Engineer: The target is a DUF4442 domain-containing protein from Bacteroidota, possibly a single domain of it.

Target sequence: MNKLRIYYQKARGSTFYRWLFNQVLWRTVPFNHPHKLRVSGFEEDALTIEAPYKRANLNHVKGIHACLLATLCEYAVGLSLMLQIDPRQYRLLLKSIHMTYHYQVRSTVKIRWGITAGAIEEIKQALNNSDAILKTFTAEVYDVAGNHICTGEIEWQLKAWNKVTTSAP

Starting minibinder: DFDDDDEDIIELLDILLESFEEDGDEDIKGDIIEAIEVLVKQIKKTDNPEVQRRYIEVILRLYDILEKKQ

Folding the sequences together gives this model.
Amino acid sequence: MNKLRIYYQKARGSTFYRWLFNQVLWRTVPFNHPHKLRVSGFEEDALTIEAPYKRANLNHVKGIHACLLATLCEYAVGLSLMLQIDPRQYRLLLKSIHMTYHYQVRSTVKIRWGITAGAIEEIKQALNNSDAILKTFTAEVYDVAGNHICTGEIEWQLKAWNKVTTSAP
Amino acid sequence: DFDDDDEDIIELLDILLESFEEDGDEDIKGDIIEAIEVLVKQIKKTDNPEVQRRYIEVILRLYDILEKKQ
């Protein structure tokens, strides 16, 4: 049983669990803590992550920093995958990020991202037949008015840990 | 007496406490203060005395951590 998914499911029903879930995530992924990247939506097959408009997230012209937007995309996809694919059984390695920036933004931004149970099952079946797979996911960031700010193509390698020959936990 | 949800909450709070004790980062003091405030509000919302007692214990440990970082 994936404990991260258990806590996520409890957070769907409780504001206190949502607060606690984010507190633990900030300690688990400390890079995200200074930027206050927060899971704010808890759907069955999708999550929403927000990045606030705050000084730590800004570039030199007071827009949201391009690398913060890339981090937001990577975090949404990566966390969603970890909720569906147990990271103790599968190695998830970020291989590349390709970003396209459409508009400068000076407000809170958010991304809603999800993957269906069927798509996850296809990934697991492919891993039964291959040592590793490489998959690219498309992620889109929006501002508070619903404008499409940027698009990320987030490329992940997935491999079962029992087939990793270079390192293991 | 605790149900399964109470046990999971306490487990997560223990993880958080352990992280605060180990973290040397100056910016966690605000997070500790926030955690105290949230738990005080949560005590008012629960009617289980054992849960209230455990939240109080966590609050006291958070104050101890905060004092050591000053």

Analyst: All structures and outcomes here come from computation, with no experimental test behind them.

Engineer: The first round is F20E/E34L. Binder Phe20 rests against target Arg27, and Glu34 hydrogen-bonds to target Trp19. What happens?

Analyst: Computed binding falls sharply, so the starting design remains the incumbent. No reliable bound arrangement emerges. Losing either the aromatic contact or the hydrogen bond could be responsible.

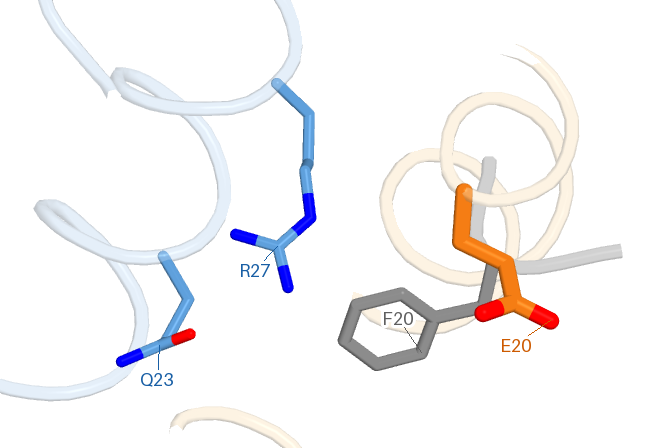
F20E beside target Gln23 and Arg27, with the old side chain gray, the new one orange and target residues blue. Only one of the repeated predictions is pictured each time, with dashes for its possible hydrogen bonds; the text counts only contacts that most of the models share.

Engineer: What about E26P/Q42E? Both are in binder helix 2, where Glu26 has no steady target contact and Gln42 touches target Phe16.

Analyst: Predicted affinity is higher, and this becomes the incumbent. Pro26 makes no lasting contact and Glu42 still touches Phe16, so contacts don't explain the gain, and neither substitution can take sole credit.

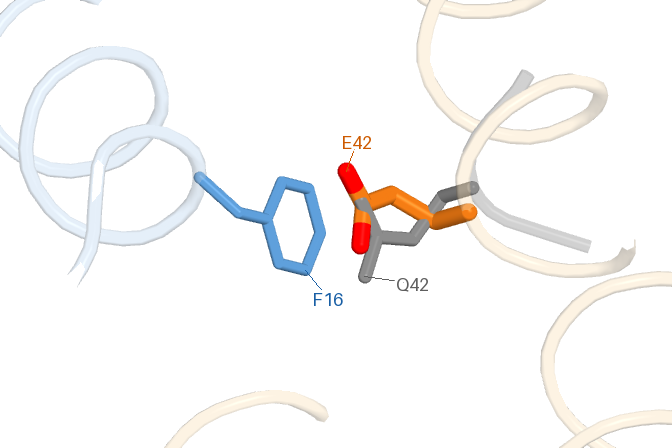
Q42E with target Phe16.

Engineer: And I15F? Ile15, in binder helix 1, only grazes target Val24.

Analyst: Computed binding goes up, and Phe15 is carried forward. The ring lies against target Val24 and Arg27, probably covering surface that isoleucine cannot reach. Binder Ser19 gains hydrogen bonds to Arg27, although binder Asp31 loses its salt bridge there.

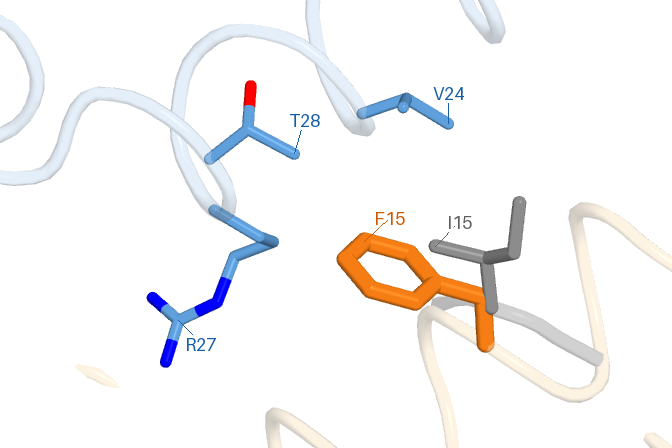
I15F among target Val24, Arg27 and Thr28.

Engineer: Next is I28Y/D31S. Binder Ile28 leans on target Arg27, while Asp31 hydrogen-bonds to target His33 and forms a salt bridge with target Lys36.

Analyst: Predicted affinity is much lower, and the incumbent stays. Tyr28 finds no steady partner, and Ser31 merely brushes Arg27 and His33. Short, neutral serine cannot replace a salt bridge, but either substitution may contribute.

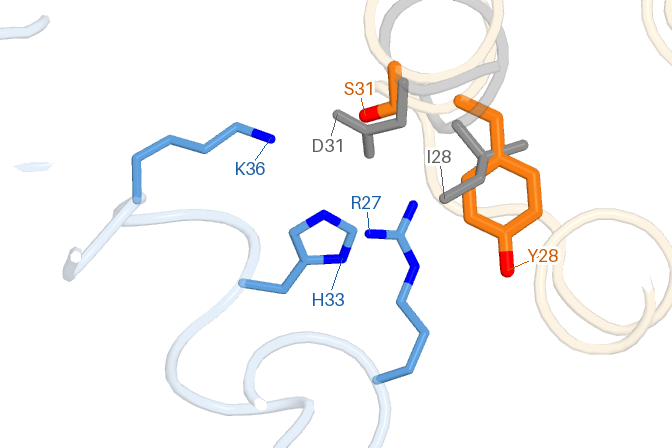
I28Y/D31S near target Arg27, His33 and Lys36.

Engineer: How does S19Y fare? Binder Ser19 sits against and hydrogen-bonds to target Arg27.

Analyst: It brings a large drop in computed binding and is discarded. Tyr19 touches Arg27 without the hydrogen bonds, and binder Asp23 and Ile28 lose that arginine, though Asp31 regains it. The bulky ring seems to displace Arg27 from its partners.

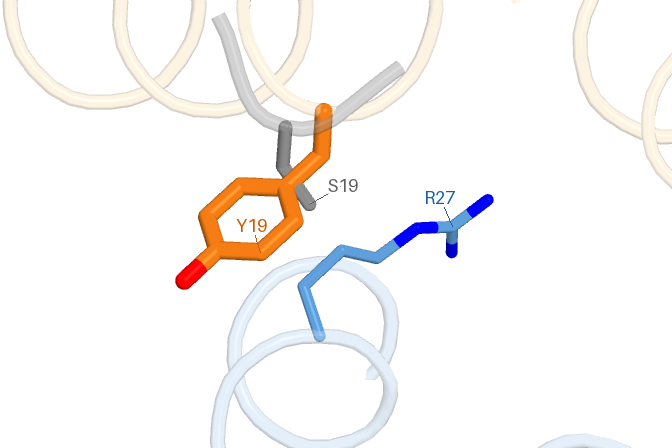
S19Y with target Arg27.

Engineer: Then L12G, where the binder's leucine nestles against target Tyr7, Leu20 and Val24?

Analyst: Predicted affinity ends up far lower, so Leu12 stays. Gly12 offers only a backbone hydrogen bond to Tyr7. Removing the side chain probably leaves a hydrophobic gap, and glycine also tends to loosen helices.

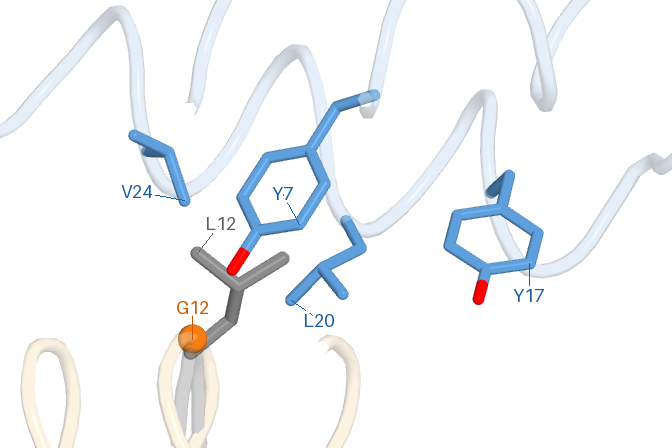
L12G amid target Tyr7, Tyr17, Leu20 and Val24.

Engineer: What does I9L do? Binder Ile9 contacts target Phe16 and Tyr17.

Analyst: Computed binding goes down, and the incumbent holds. Leu9 touches both rings, but binder Asp5 loses a hydrogen bond and packing with Tyr17. Leucine's different branching may shift this end of helix 1.

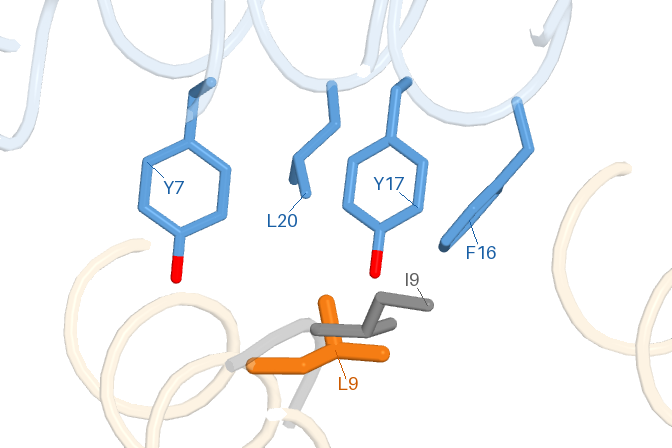
I9L with target Tyr7, Phe16, Tyr17 and Leu20.

Engineer: Now L16I/D23N. Binder Leu16 meets target Gln23 and Val24, and Asp23, in a binder loop, forms a salt bridge with target Arg27.

Analyst: The pair sends computed binding steeply down and is dropped. Ile16 keeps only Gln23, while neutral Asn23 gives up the salt bridge and just skims target His33. Both losses plausibly matter, but this round cannot separate them.

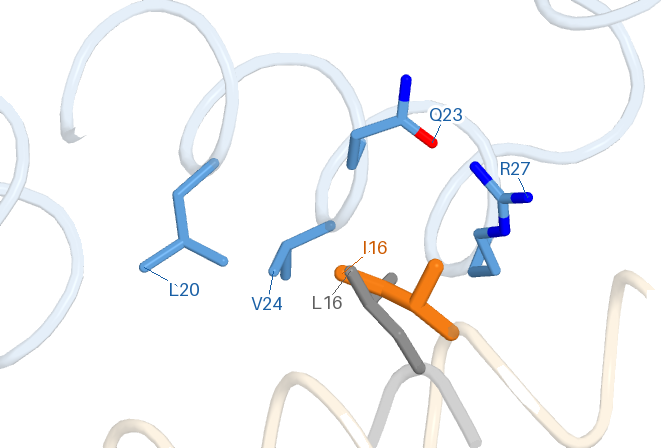
L16I with target Leu20, Gln23, Val24 and Arg27.

Engineer: And V38P? Val38, in binder helix 2, sits against target Phe16 and Trp19.

Analyst: Predicted affinity is far lower, so valine remains. Pro38 touches the same rings, but binder Asp5 loosens its hold on target Tyr17, and Ile28 leaves target Arg27. Proline lacks the backbone NH a helix needs, so distortion is a likely cause.

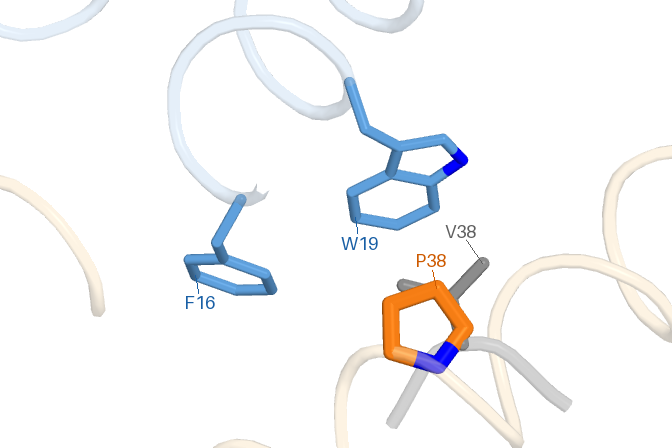
V38P facing target Phe16 and Trp19.

Engineer: What about L39W? Binder Leu39 rests on target Phe16.

Analyst: Computed binding drops a long way, leaving the incumbent in place. Trp39 reaches target Trp19 as well as Phe16, yet binder Asp5 loses contacts with target Tyr17, and Asp8 trades target Lys10 for Lys3. The large ring may force the binder to sit differently.

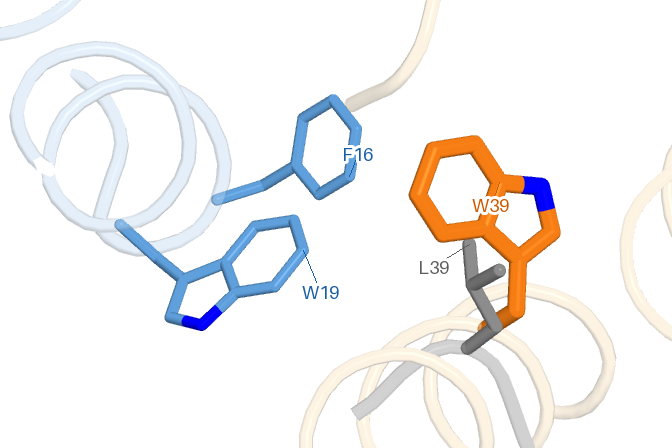
L39W beside target Phe16 and Trp19.

Engineer: Next comes I43L, at a helix 2 position with no steady target contact.

Analyst: Predicted affinity is lower, and Ile43 is retained. Leu43 also stays off the target, but binder Tyr55 loses target Phe16, and Ile28 loses target Arg27. The effect may travel through the binder's own packing.

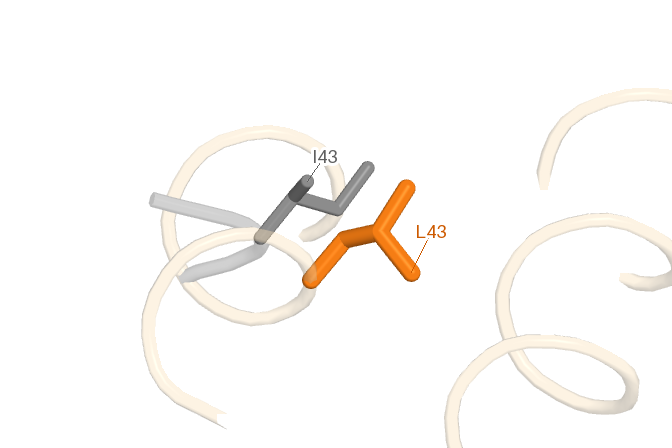
I43L, with no target residue near enough to draw.

Engineer: How about L16T? Again, binder Leu16 contacts target Gln23 and Val24.

Analyst: Down goes computed binding, so leucine stays. Like isoleucine, threonine keeps Gln23 and misses Val24. Both branch close to the backbone, which suggests this position needs leucine's reach.

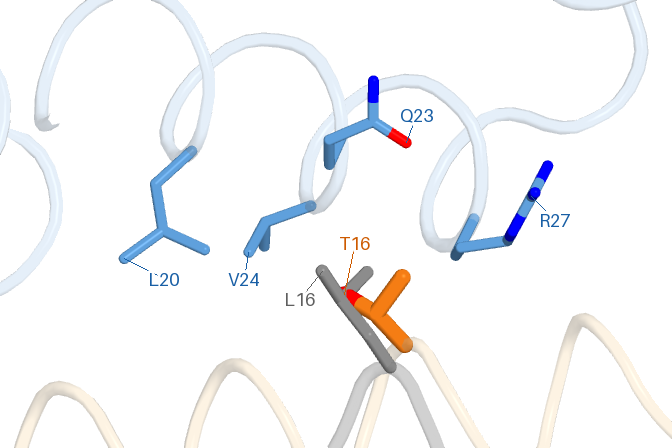
L16T among target Leu20, Gln23, Val24 and Arg27.

Engineer: And D8M? Binder Asp8 touches target Tyr7 and forms a salt bridge with target Lys10.

Analyst: Predicted affinity is higher, making this the incumbent. Met8 gives up the salt bridge but lies against target Ile6 and Tyr7, and binder Leu16 picks up target Trp19. Extra hydrophobic burial probably outweighs an exposed charge pair.

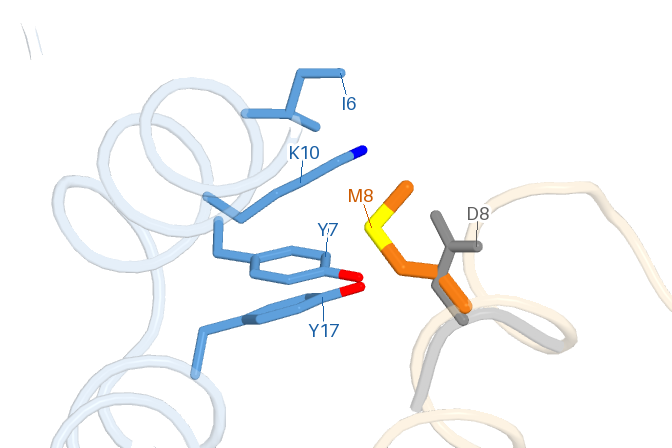
D8M with target Ile6, Tyr7, Lys10 and Tyr17.

Engineer: What of E7R/D25E? Neither Glu7 in binder helix 1 nor Asp25 in the loop steadily touches the target.

Analyst: Computed binding is about the same, and neither is adopted. Both new side chains also lack steady contacts, which probably explains the tolerance.

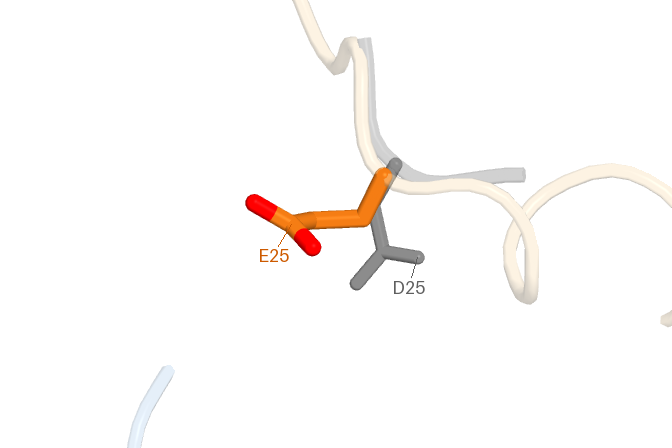
D25E, with no target residue close enough to show.

Engineer: Then K41R? Lys41, in binder helix 2, has no regular target partner.

Analyst: Predicted affinity is essentially unchanged, so the incumbent stands. Arg41 keeps the positive charge and finds no partner either.

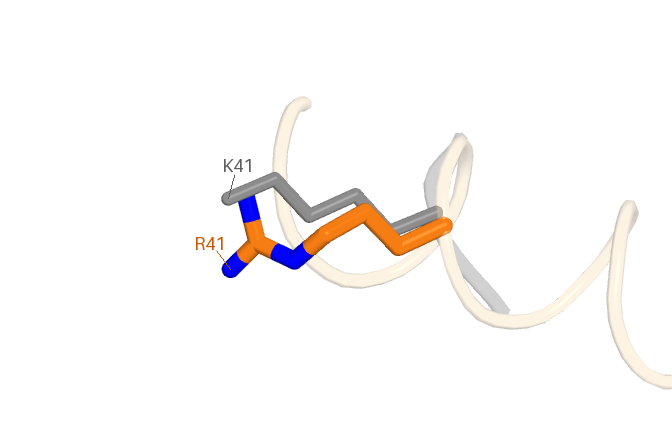
K41R, with no target residue in drawing range.

Engineer: And D6Q/I9L? Binder Asp6 makes no steady target contact, while Ile9 now touches target Phe16, Tyr17 and Leu20.

Analyst: Computed binding goes down heavily, and both are rejected. Gln6 has no partner, Leu9 misses Leu20, and binder Asp5 loses Tyr17. That echoes I9L alone, though D6Q may add to the damage.

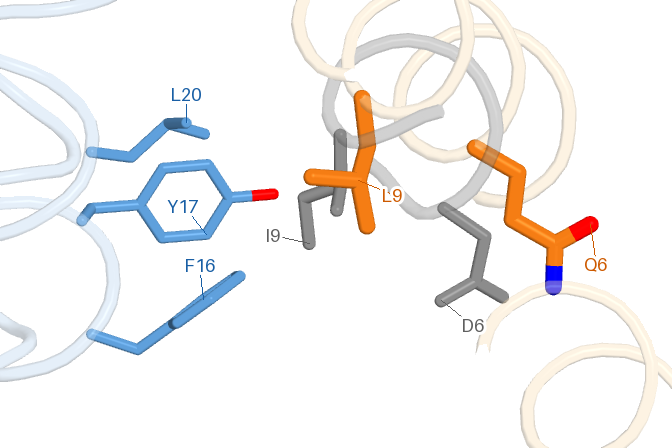
D6Q/I9L with target Phe16, Tyr17 and Leu20.

Engineer: Which design comes out best overall?

Analyst: The one carrying D8M/I15F/E26P/Q42E, with a confidently modelled interface and far higher predicted affinity than the start.

Final sequence: DFDDDDEMIIELLDFLLESFEEDGDPDIKGDIIEAIEVLVKEIKKTDNPEVQRRYIEVILRLYDILEKKQ

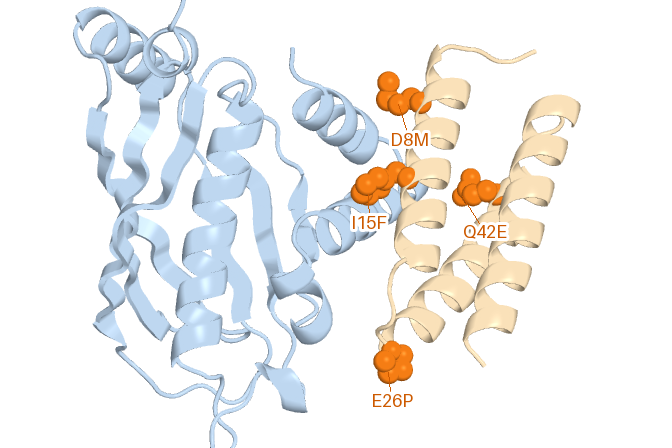
The final complex, with the target pale blue, the binder pale orange and side chains that differ from the start as orange spheres.

Engineer: So what does this target want from a binder?

Analyst: The predictions favor well-fitted hydrophobic side chains along binder helix 1: Met8 on target Ile6 and Tyr7, Ile9 on target Phe16, Tyr17 and Leu20, Leu12 on target Tyr7, Leu20 and Val24, and Leu16 reaching target Val24. In helix 2, they favor moderately sized Val38 and Leu39 against target Phe16.

Around target Arg27, they favor aromatic Phe15 and small, hydrogen-bonding Ser19. Binder Phe20, Asp23 and Ile28 also meet that arginine, while Asp5 holds target Lys10 and Tyr17, Asp31 holds target His33 and Lys36, and Glu34 holds target Trp19. These look worth keeping, though none is changed alone.

In the binder, the predictions argue against glycine at 12, proline at 38, large rings at 19 or 39, and branching near the backbone at 16. Even swapping isoleucine for leucine lowers computed binding at 9 and at 43, which has no steady target contact.